An arginine on a helix of Arabidopsis thaliana glycosyltransferase family protein 64 C3 marked the binding site, meeting both acidic and aromatic side chains of the starting nanobody. All structures and effects on binding described here were computed, not measured.

Target sequence: DPDPCDATNQREFQKLRSDQITVLINGYSEYRIPLLQTIVASYSSSSIVSSILVLWGNPSTPDQLLDQLYQNLTQYSPGSASISLIQQSSSSLNARFLPRSSVDTRAVLICDDDVEIDQRSLEFAFSVWKSNPDRLVGTFVRSHGFDLQGKEWIYTVHPDKYSIVLTKFMMMKQDYLFEYSCKGGVEMEEMRMIVDQMRNCEDILMNFVAADRLRAGPIMVGAERVRDWGDARNEEVEERVRDVGLSSRRVEHRKRRGNCIREFHRVMGKMPLMYSYGKVVNSVGEQGLCRKAGKLVFCDRD

Starting nanobody, numbered sequentially: QVQLQESGGGLVQPGGSLRLSCAASGFTFSDYWMSWVRQAPGEGREWVSDISGSGGYTYYADSVKGRFTIARDNVKNTLYLLMDSLKSDDTAVYYCARELYYDSSGQGYFDYWGQGTQVTVSS

A model of the two together, with the target as the first chain:
């Protein structure tokens, strides 16, 4: 695209397609190409997916390999969704949120190249999003918190609330791409620079943008089947990406993302993240456990 | 084109010290987080420490915190690991690695590795 921040290229929300979504999926590692191809094929088979933009973030990848990747993506993806492969000029994580003129849907799905969600759960997430189009909707959530002892914001997991949706699966109004990349002046420029310096935290920054604009938290949705090949604790993860026996690595990850939260708070002068409570699930009859005829079953279920 | 070359390993007694170096070339060194990762014989890889591009942030595995210090010299394009109070458990091949990015699950991706330098701690 020419200037992604040229406001004359922004389409009115009402003129965008309401019945389908555009999938934006990151790729970088050549060794993950087979997995990326599988995930793209899965999304392409869904009738609610209009197009899939594979955002290739390694600028050093040879053109020959990218041509092969594109051919494989289209060959192994028999659905009706259009598939594009876009080589980005840098490895910046901010680039995944650039507005693009080819996005003609009200909703976009931001996802990573290592998570697979079943089609029924994808469709359910879209239904929830359509009822809440200004909210971020996703299947993987985390929280901010305030550590009273250290008097600082932290990145954490609470058992009963959340404030952050991860880019593993993040459905949102396509307008947020423009908000993140093009608006907010010098404050947003500084925060995008923090993302580049940390090589991390673009998902947290998007949550800041959405929460600040909406003054409400995100929505967690349940999924029936999830495969997460990017989590090193899963046995199917390739050897060269696995951090074996590195519990301190998880601590470092939480601290680095906590630093991002503190830096974003410092730049904005406020904490816009808000907690949400509860998970939306595609099941009417799952209401606690009751004993019926000697068996534990969900209450209000035959 | 991207090259990472470790040096400074050797044989030391328990309680001793070593300084490892990693010479970097072929990229803008100051743009990237760098890590030290070690691998003991017959074991998987163990992350040891990392440092931000500017040097402003450093993190350590619990097993080495307080004993090891990571540093970088962005003028000389060199990464360092100062190892003090060495123990037999520190015996391993030590690699420097360039961090590409960190995913939301906490999995760090390393796209270039050095050849490694052997550190042996024995009494």
């Amino acid at each position: 695209d020419p200037d992604p921040c040229d406001a004359t290229n922004q389409r009115e929300f009402q003129k965008l397609r309401s019945d389908q979504i555009t999938v934006l999926i990151n790729g970088y590692s050549e060794y993950r190409i087979p997995l990326l191809q599988t995930i793209v094929a899965s999304y392409s088979s869904s009738s609610i997916v209009s197009s899939i933009l594979v955002l290739w973030g390694n600028p050093s990848t040879p053109d020959q390999l990218l041509d092969q990747l594109y051919q494989n993506l289209t060959q192994y993806s028999p659905g009706s969704a259009s598939i594009s492969l876009i080589q980005q000029s840098s490895s910046s994580l901010n680039a995944r949120f650039l507005p693009r003129s080819s996005v003609d849907t009200r909703a976009v799905l931001i996802c990573d190249d290592d998570v697979e969600i079943d089609q029924r759960s994808l469709e359910f997430a879209f239904s929830v999003w359509k009822s809440n189009p200004d909210r971020l909707v996703g299947t993987f959530v985390r929280s901010h918190g305030f550590d009273l002892q250290g008097k600082e914001w932290i990145y954490t997991v609470h058992p009963d609330k959340y404030s952050i949706v991860l880019t593993k699966f993040m459905m949102m109004k396509q307008d947020y791409l423009f908000e993140y990349s093009c608006k907010g002046g010098v404050e947003m420029e500084e925060m995008r620079m923090i993302v580049d310096q940390m090589r991390n935290c673009e998902d947290i920054l998007m949550n800041f943008v959405a929460a600040d604009r909406l003054r409400a938290g995100p929505i967690m949705v349940g999924a029936e089947r999830v495969r997460d090949w990017g989590d090193a604790r899963n046995e199917e993860v390739e050897e060269r990406v696995r951090d074996v026996g590195l519990s301190s690595r998880r601590v470092e990850h939480r601290k680095r993302r906590g630093n991002c939260i503190r830096e974003f708070h410092r730049v904005m002068g406020k904490m816009p993240l808000m907690y949400s409570y509860g998970k939306v699930v595609n099941s009417v009859g799952e209401q606690g456990l009751c004993r019926k005829a000697g068996k534990l079953v969900f209450c209000d279920r035959d | 084109q991207v090259q990472l070359q470790e040096s400074g390993g050797g044989l030391v007694q328990p309680g001793g010290s070593l300084r490892l170096s990693c010479a970097a070339s072929g990229f803008t060194f100051s743009d990237y987080w760098m890590s030290w990762v070690r691998q003991a014989p017959g074991e998987g890889r163990e992350w040891v420490s990392d440092i931000s591009g500017s040097g402003g942030y450093t993190y350590y595995a619990d097993s080495v915190k307080g004993r090891f210090t990571i540093a970088r010299d962005n003028v000389k394009n060199t990464l360092y690991l100062l190892m003090d109070s060495l123990k037999s458990d520190d015996t391993a091949v030590y690699y420097c690695a360039r961090e590409l990015y960190y995913d939301s699950s906490g999995q760090g991706y390393f796209d270039y590795w050095g050849q490694g330098t052997q550190v042996t701690v024995s009494s």

That arginine, target Arg249, and nearby Arg256 formed salt bridges with binder Asp50 and Glu99. Binder Trp33, Trp47, Tyr57 and Tyr59 covered the surrounding surface, while CDR3 reached toward target Tyr28, Leu93 and His253. Each mutant was built on, and compared with, the current lead, initially this nanobody.

The first mutant was Q107E+Y109F, in CDR3. Gln107 had grazed the target near Gly230, and Tyr109 had hydrogen-bonded to target Arg32. Predicted affinity rose slightly, and both mutations were kept. Phe109, lacking the hydroxyl, rested against target Arg32 and Arg242, while Glu107 lay near the like-charged Asp231. These contacts did not readily explain the gain.

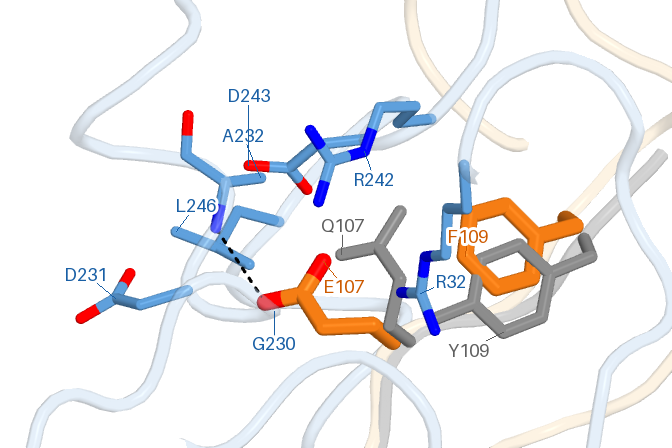
Q107E+Y109F near target Arg32, Asp231 and Arg242, with old side chains gray, new ones orange and target residues blue. Each close-up shows one of several predicted models, with close polar atoms joined by dashes; a bond that most other predictions lack is treated as absent in the text.

S35A+F109Y altered a CDR1 serine that brushed target Arg249 and the phenylalanine lying on Arg32 and Arg242. The modelled interface deteriorated. Ala35 made no stable contact, Tyr109 touched only Arg32, and binder Tyr102 lost its hydrogen bond to target Glu252. Either mutation could have been responsible.

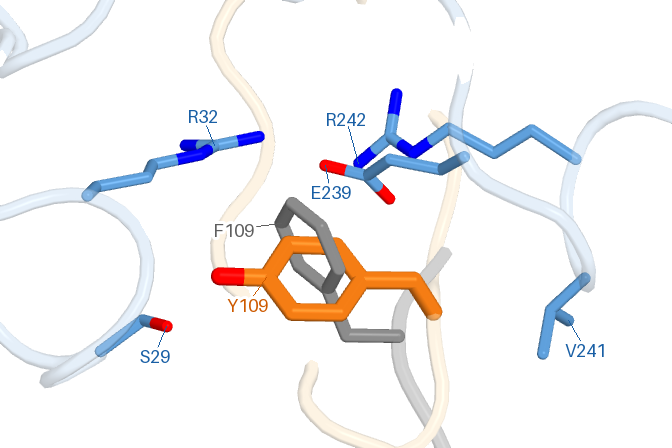
F109Y beside target Arg32 and Arg242.

Y101L+F109Y paired the same reversion with replacement of CDR3 Tyr101, which had contacted target Tyr28 and Leu93. A slight rise in predicted affinity made this the current lead, carrying Y101L+Q107E. In a shifted pose, Leu101 met target Tyr28, Ser91 and Arg199, and Tyr109 met Val241 and Arg242. New polar bonds from the framework to target Ser248 and Lys255 may have contributed.

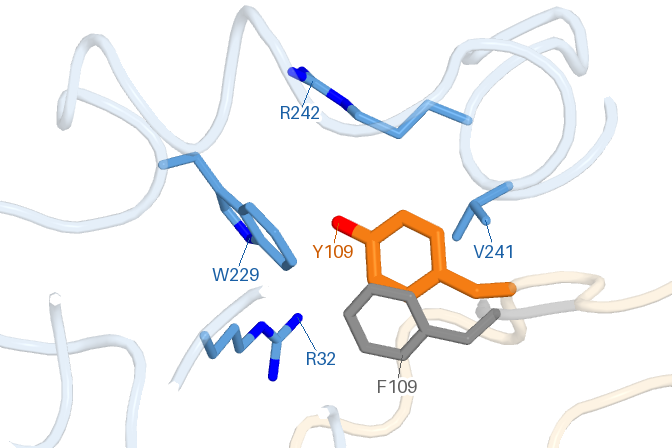
F109Y with target Arg32, Val241 and Arg242.

L101Y+D103S+S104G changed that leucine and two CDR3 neighbours: Asp103, which skimmed target Arg32 and Leu93, and Ser104, which touched Asn26 and hydrogen-bonded to Asp112. Predicted affinity was essentially unchanged, so the lead stood. Tyr101 hydrogen-bonded to target Ser91 and Arg199, and Ser103 took over the bond to Asp112. The binder moved, however, and losing the new framework bonds possibly offset these gains.

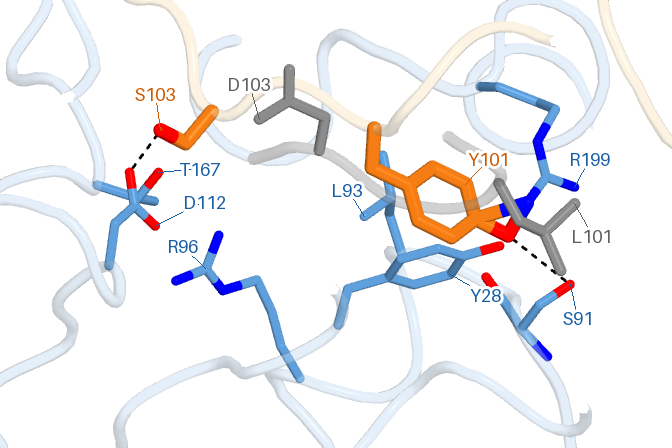
L101Y+D103S near target Ser91, Asp112 and Arg199, with the old binder overlaid on the new pose.

In D50E+L101Y, the leucine was replaced along with the CDR2 aspartate bridging target Arg249 and Arg256. Predicted affinity fell sharply. Glu50 retained both salt bridges, but Tyr101 moved to target Arg32 and the framework bonds to Ser248 and Lys255 broke. Accommodating the longer acid may have displaced the binder, although that mutation was not tested alone.

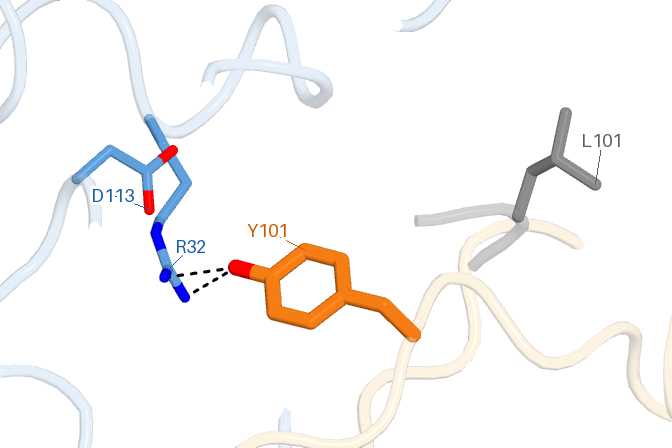
L101Y near target Arg32 and Asp113, with the old binder overlaid on the new pose.

S104G alone removed the side chain contacting target Asn26 and Asp112. The modelled interface deteriorated. Gly104 only grazed target Asp112 and Thr167, and the pose changed. The hydroxyl probably helped to position this loop, a role Ser103 might have filled in the earlier triple mutant.

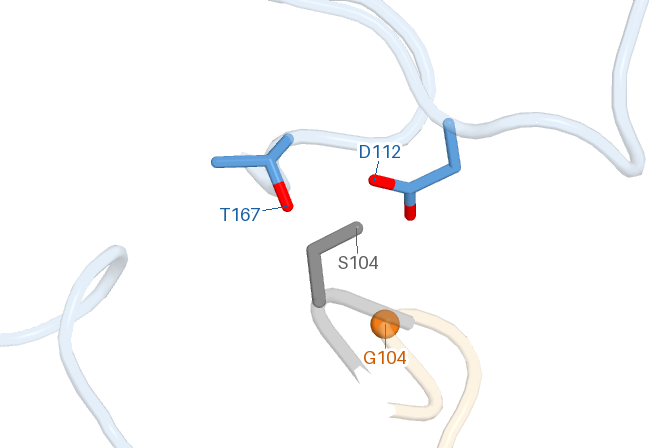
S104G near target Asp112 and Thr167, with the old binder overlaid on the new pose.

L101Y+S105R exchanged the leucine beside target Ser91 and a CDR3 serine lying loosely by Arg32, Asp112 and Asp114. Predicted affinity fell. Arg105 formed salt bridges with target Asp113 and Asp114 but also approached Arg32, and the shifted framework lost its bonds to Lys255. Repulsion and displacement may have outweighed the new ion pairs.

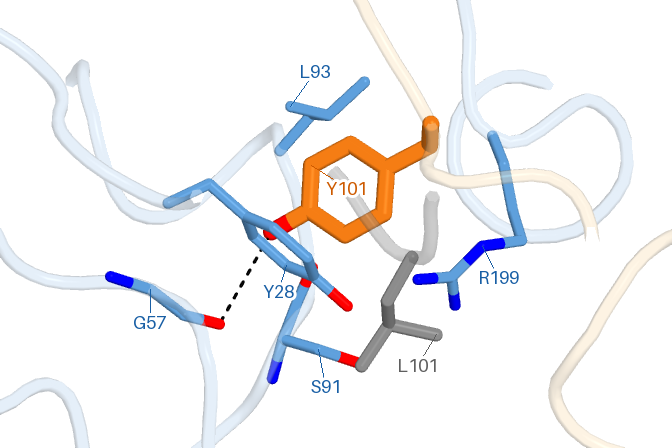
L101Y near target Tyr28, Gly57 and Ser91, with the old binder overlaid on the new pose.

Y59W+L101Y combined the same leucine replacement with enlargement of CDR2 Tyr59, which had lain along target Glu252, Lys255 and Arg256 and hydrogen-bonded to Asn259. Marked deterioration of the modelled interface followed. Trp59 preserved the packing but not the hydrogen bond, and in the altered pose Tyr101 reached only target Tyr28. A bulkier ring without a hydroxyl plausibly fitted this helix less well, though the two mutations were not separated.

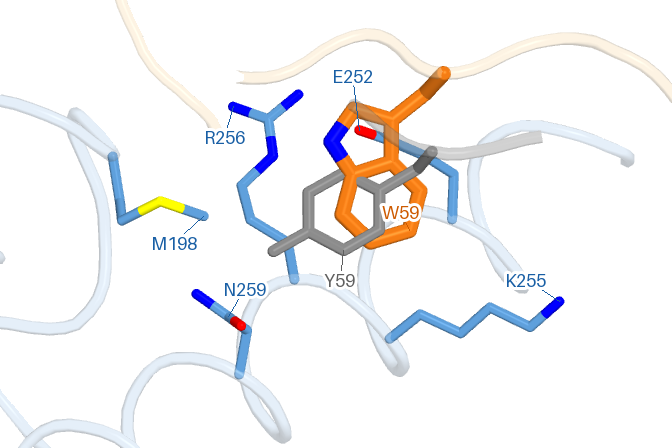
Y59W against target Glu252, Lys255, Arg256 and Asn259.

G106K added a side chain to a CDR3 glycine whose backbone bonded to target His253. Predicted affinity rose, and this mutant became the current lead. Lys106 kept the backbone bond, packed against target Leu93 and Asn200, hydrogen-bonded to Thr167 and formed a salt bridge with Glu202. Its long reach and terminal charge apparently outweighed the proximity of target Arg96 and Arg257, as well as the loss of the bond from binder Ser104 to Asp112.

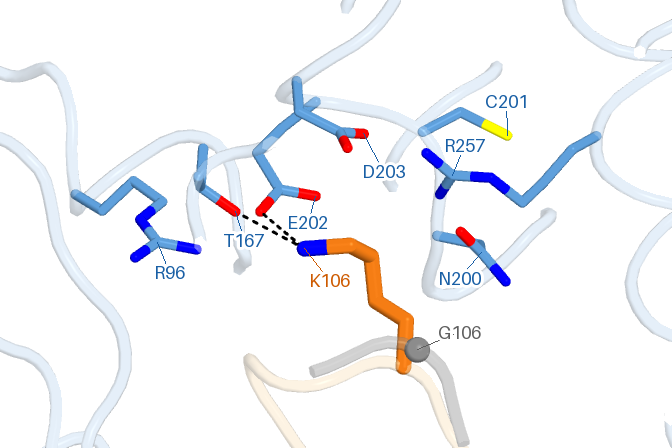
G106K among target Arg96, Thr167, Asn200, Glu202 and Arg257.

L101F+Y112H changed the leucine, now on target Ser91 and Arg199, and a CDR3 tyrosine with no persistent contact. The modelled interface was about as good as before, and neither mutation was retained. Phe101 had the same partners as leucine and His112 had none, suggesting that the extra ring at 101 offered little.

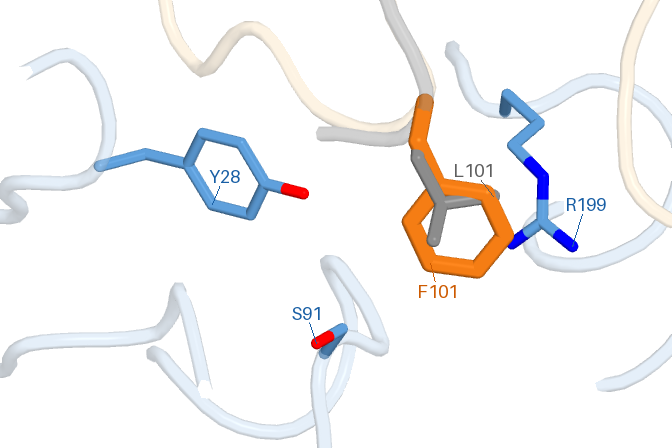
L101F beside target Tyr28, Ser91 and Arg199.

D50G+L101Y+K106G replaced the leucine, the aspartate paired with target Arg249 and Arg256, and the lysine paired with Glu202. There was a large fall in predicted affinity. The binder shifted, Gly50 made no lasting contact, and Gly106 only skirted target Arg249 and His253. Losing both sets of salt bridges probably outweighed a new bond from Tyr101 to the target Ser91 backbone.

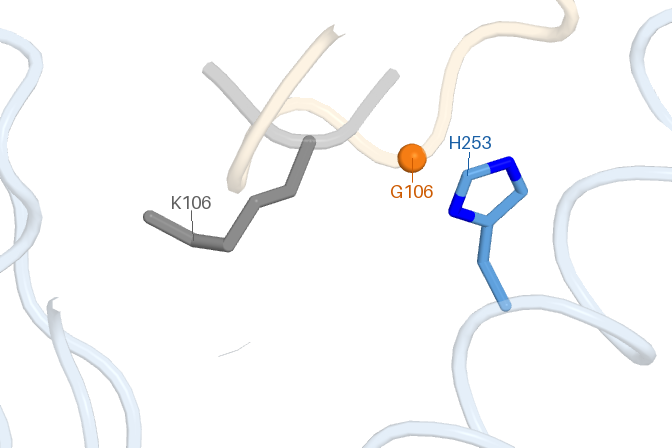
K106G near target His253, with the old binder overlaid on the new pose.

L101Y+K106G+G108P reverted the same leucine and lysine and replaced CDR3 Gly108, whose backbone had bonded to target Arg249. The modelled interface deteriorated severely. Pro108 touched Arg249 without that bond, Gly106 made only faint contact, and Tyr101 moved toward target Arg32. Proline may have distorted the loop, compounding the loss of lysine.

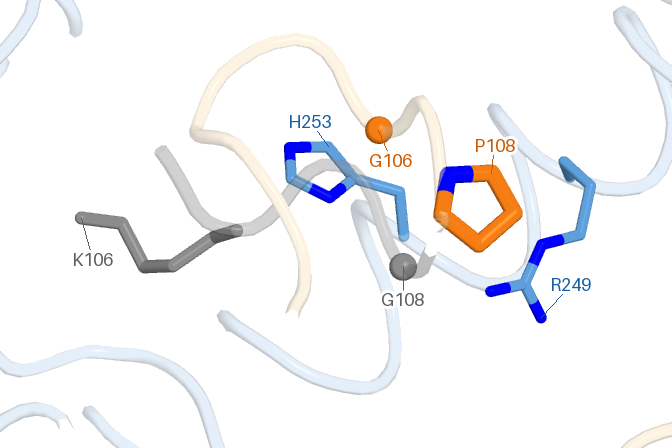
K106G+G108P near target Arg249 and His253, with the old binder overlaid on the new pose.

W33Q+Y57M+K106D involved all three CDRs. Trp33 and Tyr57 had both hydrogen-bonded to target Gln197 and covered Met198, while Lys106 had engaged Glu202. Predicted affinity fell steeply. Gln33 and Met57 were largely disengaged, and in the new pose Asp106 paired with target Arg142, Arg254 and Arg257. These salt bridges seemingly could not replace the combined aromatic and lysine contacts.

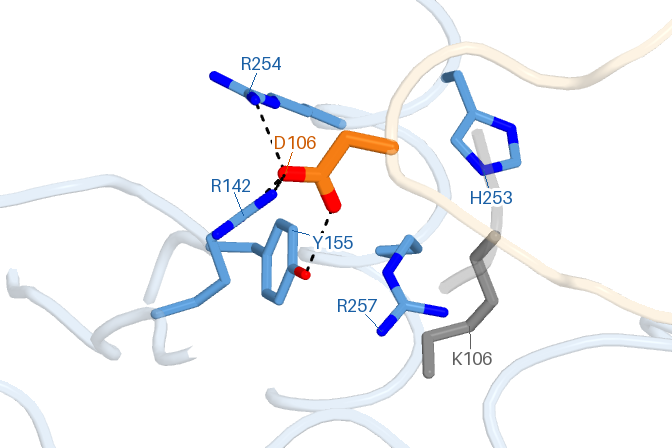
K106D near target Arg142, Arg254 and Arg257, with the old binder overlaid on the new pose.

L101Y+K106G+F110M joined the two reversions to replacement of CDR3 Phe110, which had rested on target Arg249. The modelled interface deteriorated greatly. Met110 lay against target Val244 instead, Gly106 kept only its bond to His253, and binder Asp50 lost its salt bridge to Arg249. The ring may have helped to hold that arginine in place, but its effect could not be separated from the reversions.

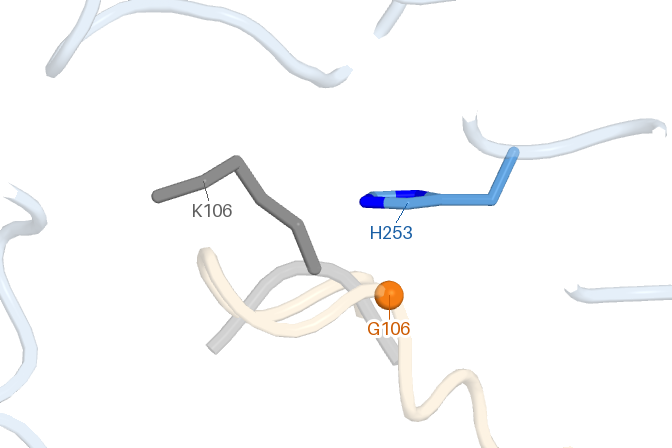
K106G beside target His253, with the old binder overlaid on the new pose.

The best design overall was Y101L+G106K+Q107E, with a confidently modelled interface and a predicted affinity far above that of the starting nanobody.

Final sequence: QVQLQESGGGLVQPGGSLRLSCAASGFTFSDYWMSWVRQAPGEGREWVSDISGSGGYTYYADSVKGRFTIARDNVKNTLYLLMDSLKSDDTAVYYCARELLYDSSKEGYFDYWGQGTQVTVSS

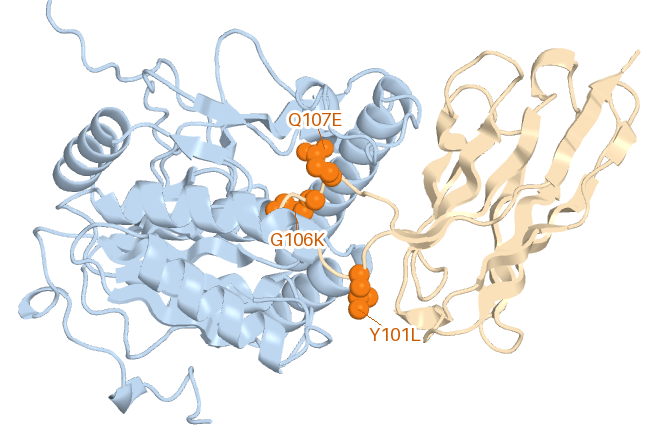
The final complex, with the target pale blue, the binder pale orange and the side chains of Y101L+G106K+Q107E as orange spheres.

The predictions favored a binder that met target Arg249 and Arg256 with a short acid at 50 and glutamate at 99, supported by Phe110 and the backbone of Gly108. They also favored aromatics at binder positions 33, 47, 57 and 59, with a hydroxyl at 59 for target Asn259, although most of this evidence came from contacts or combined mutations. The clearest single gain was a long, positive side chain at 106 reaching target Glu202, and serine was preferred to glycine at 104. Leucine or phenylalanine served at 101, whereas the contribution of Glu107 remained unresolved. Changes to avoid were those that resized Asp50, replaced the aromatics at 33, 57, 59 or 110, or removed Lys106. New salt bridges brought no predicted benefit when the framework was also drawn away from target Ser248 and Lys255.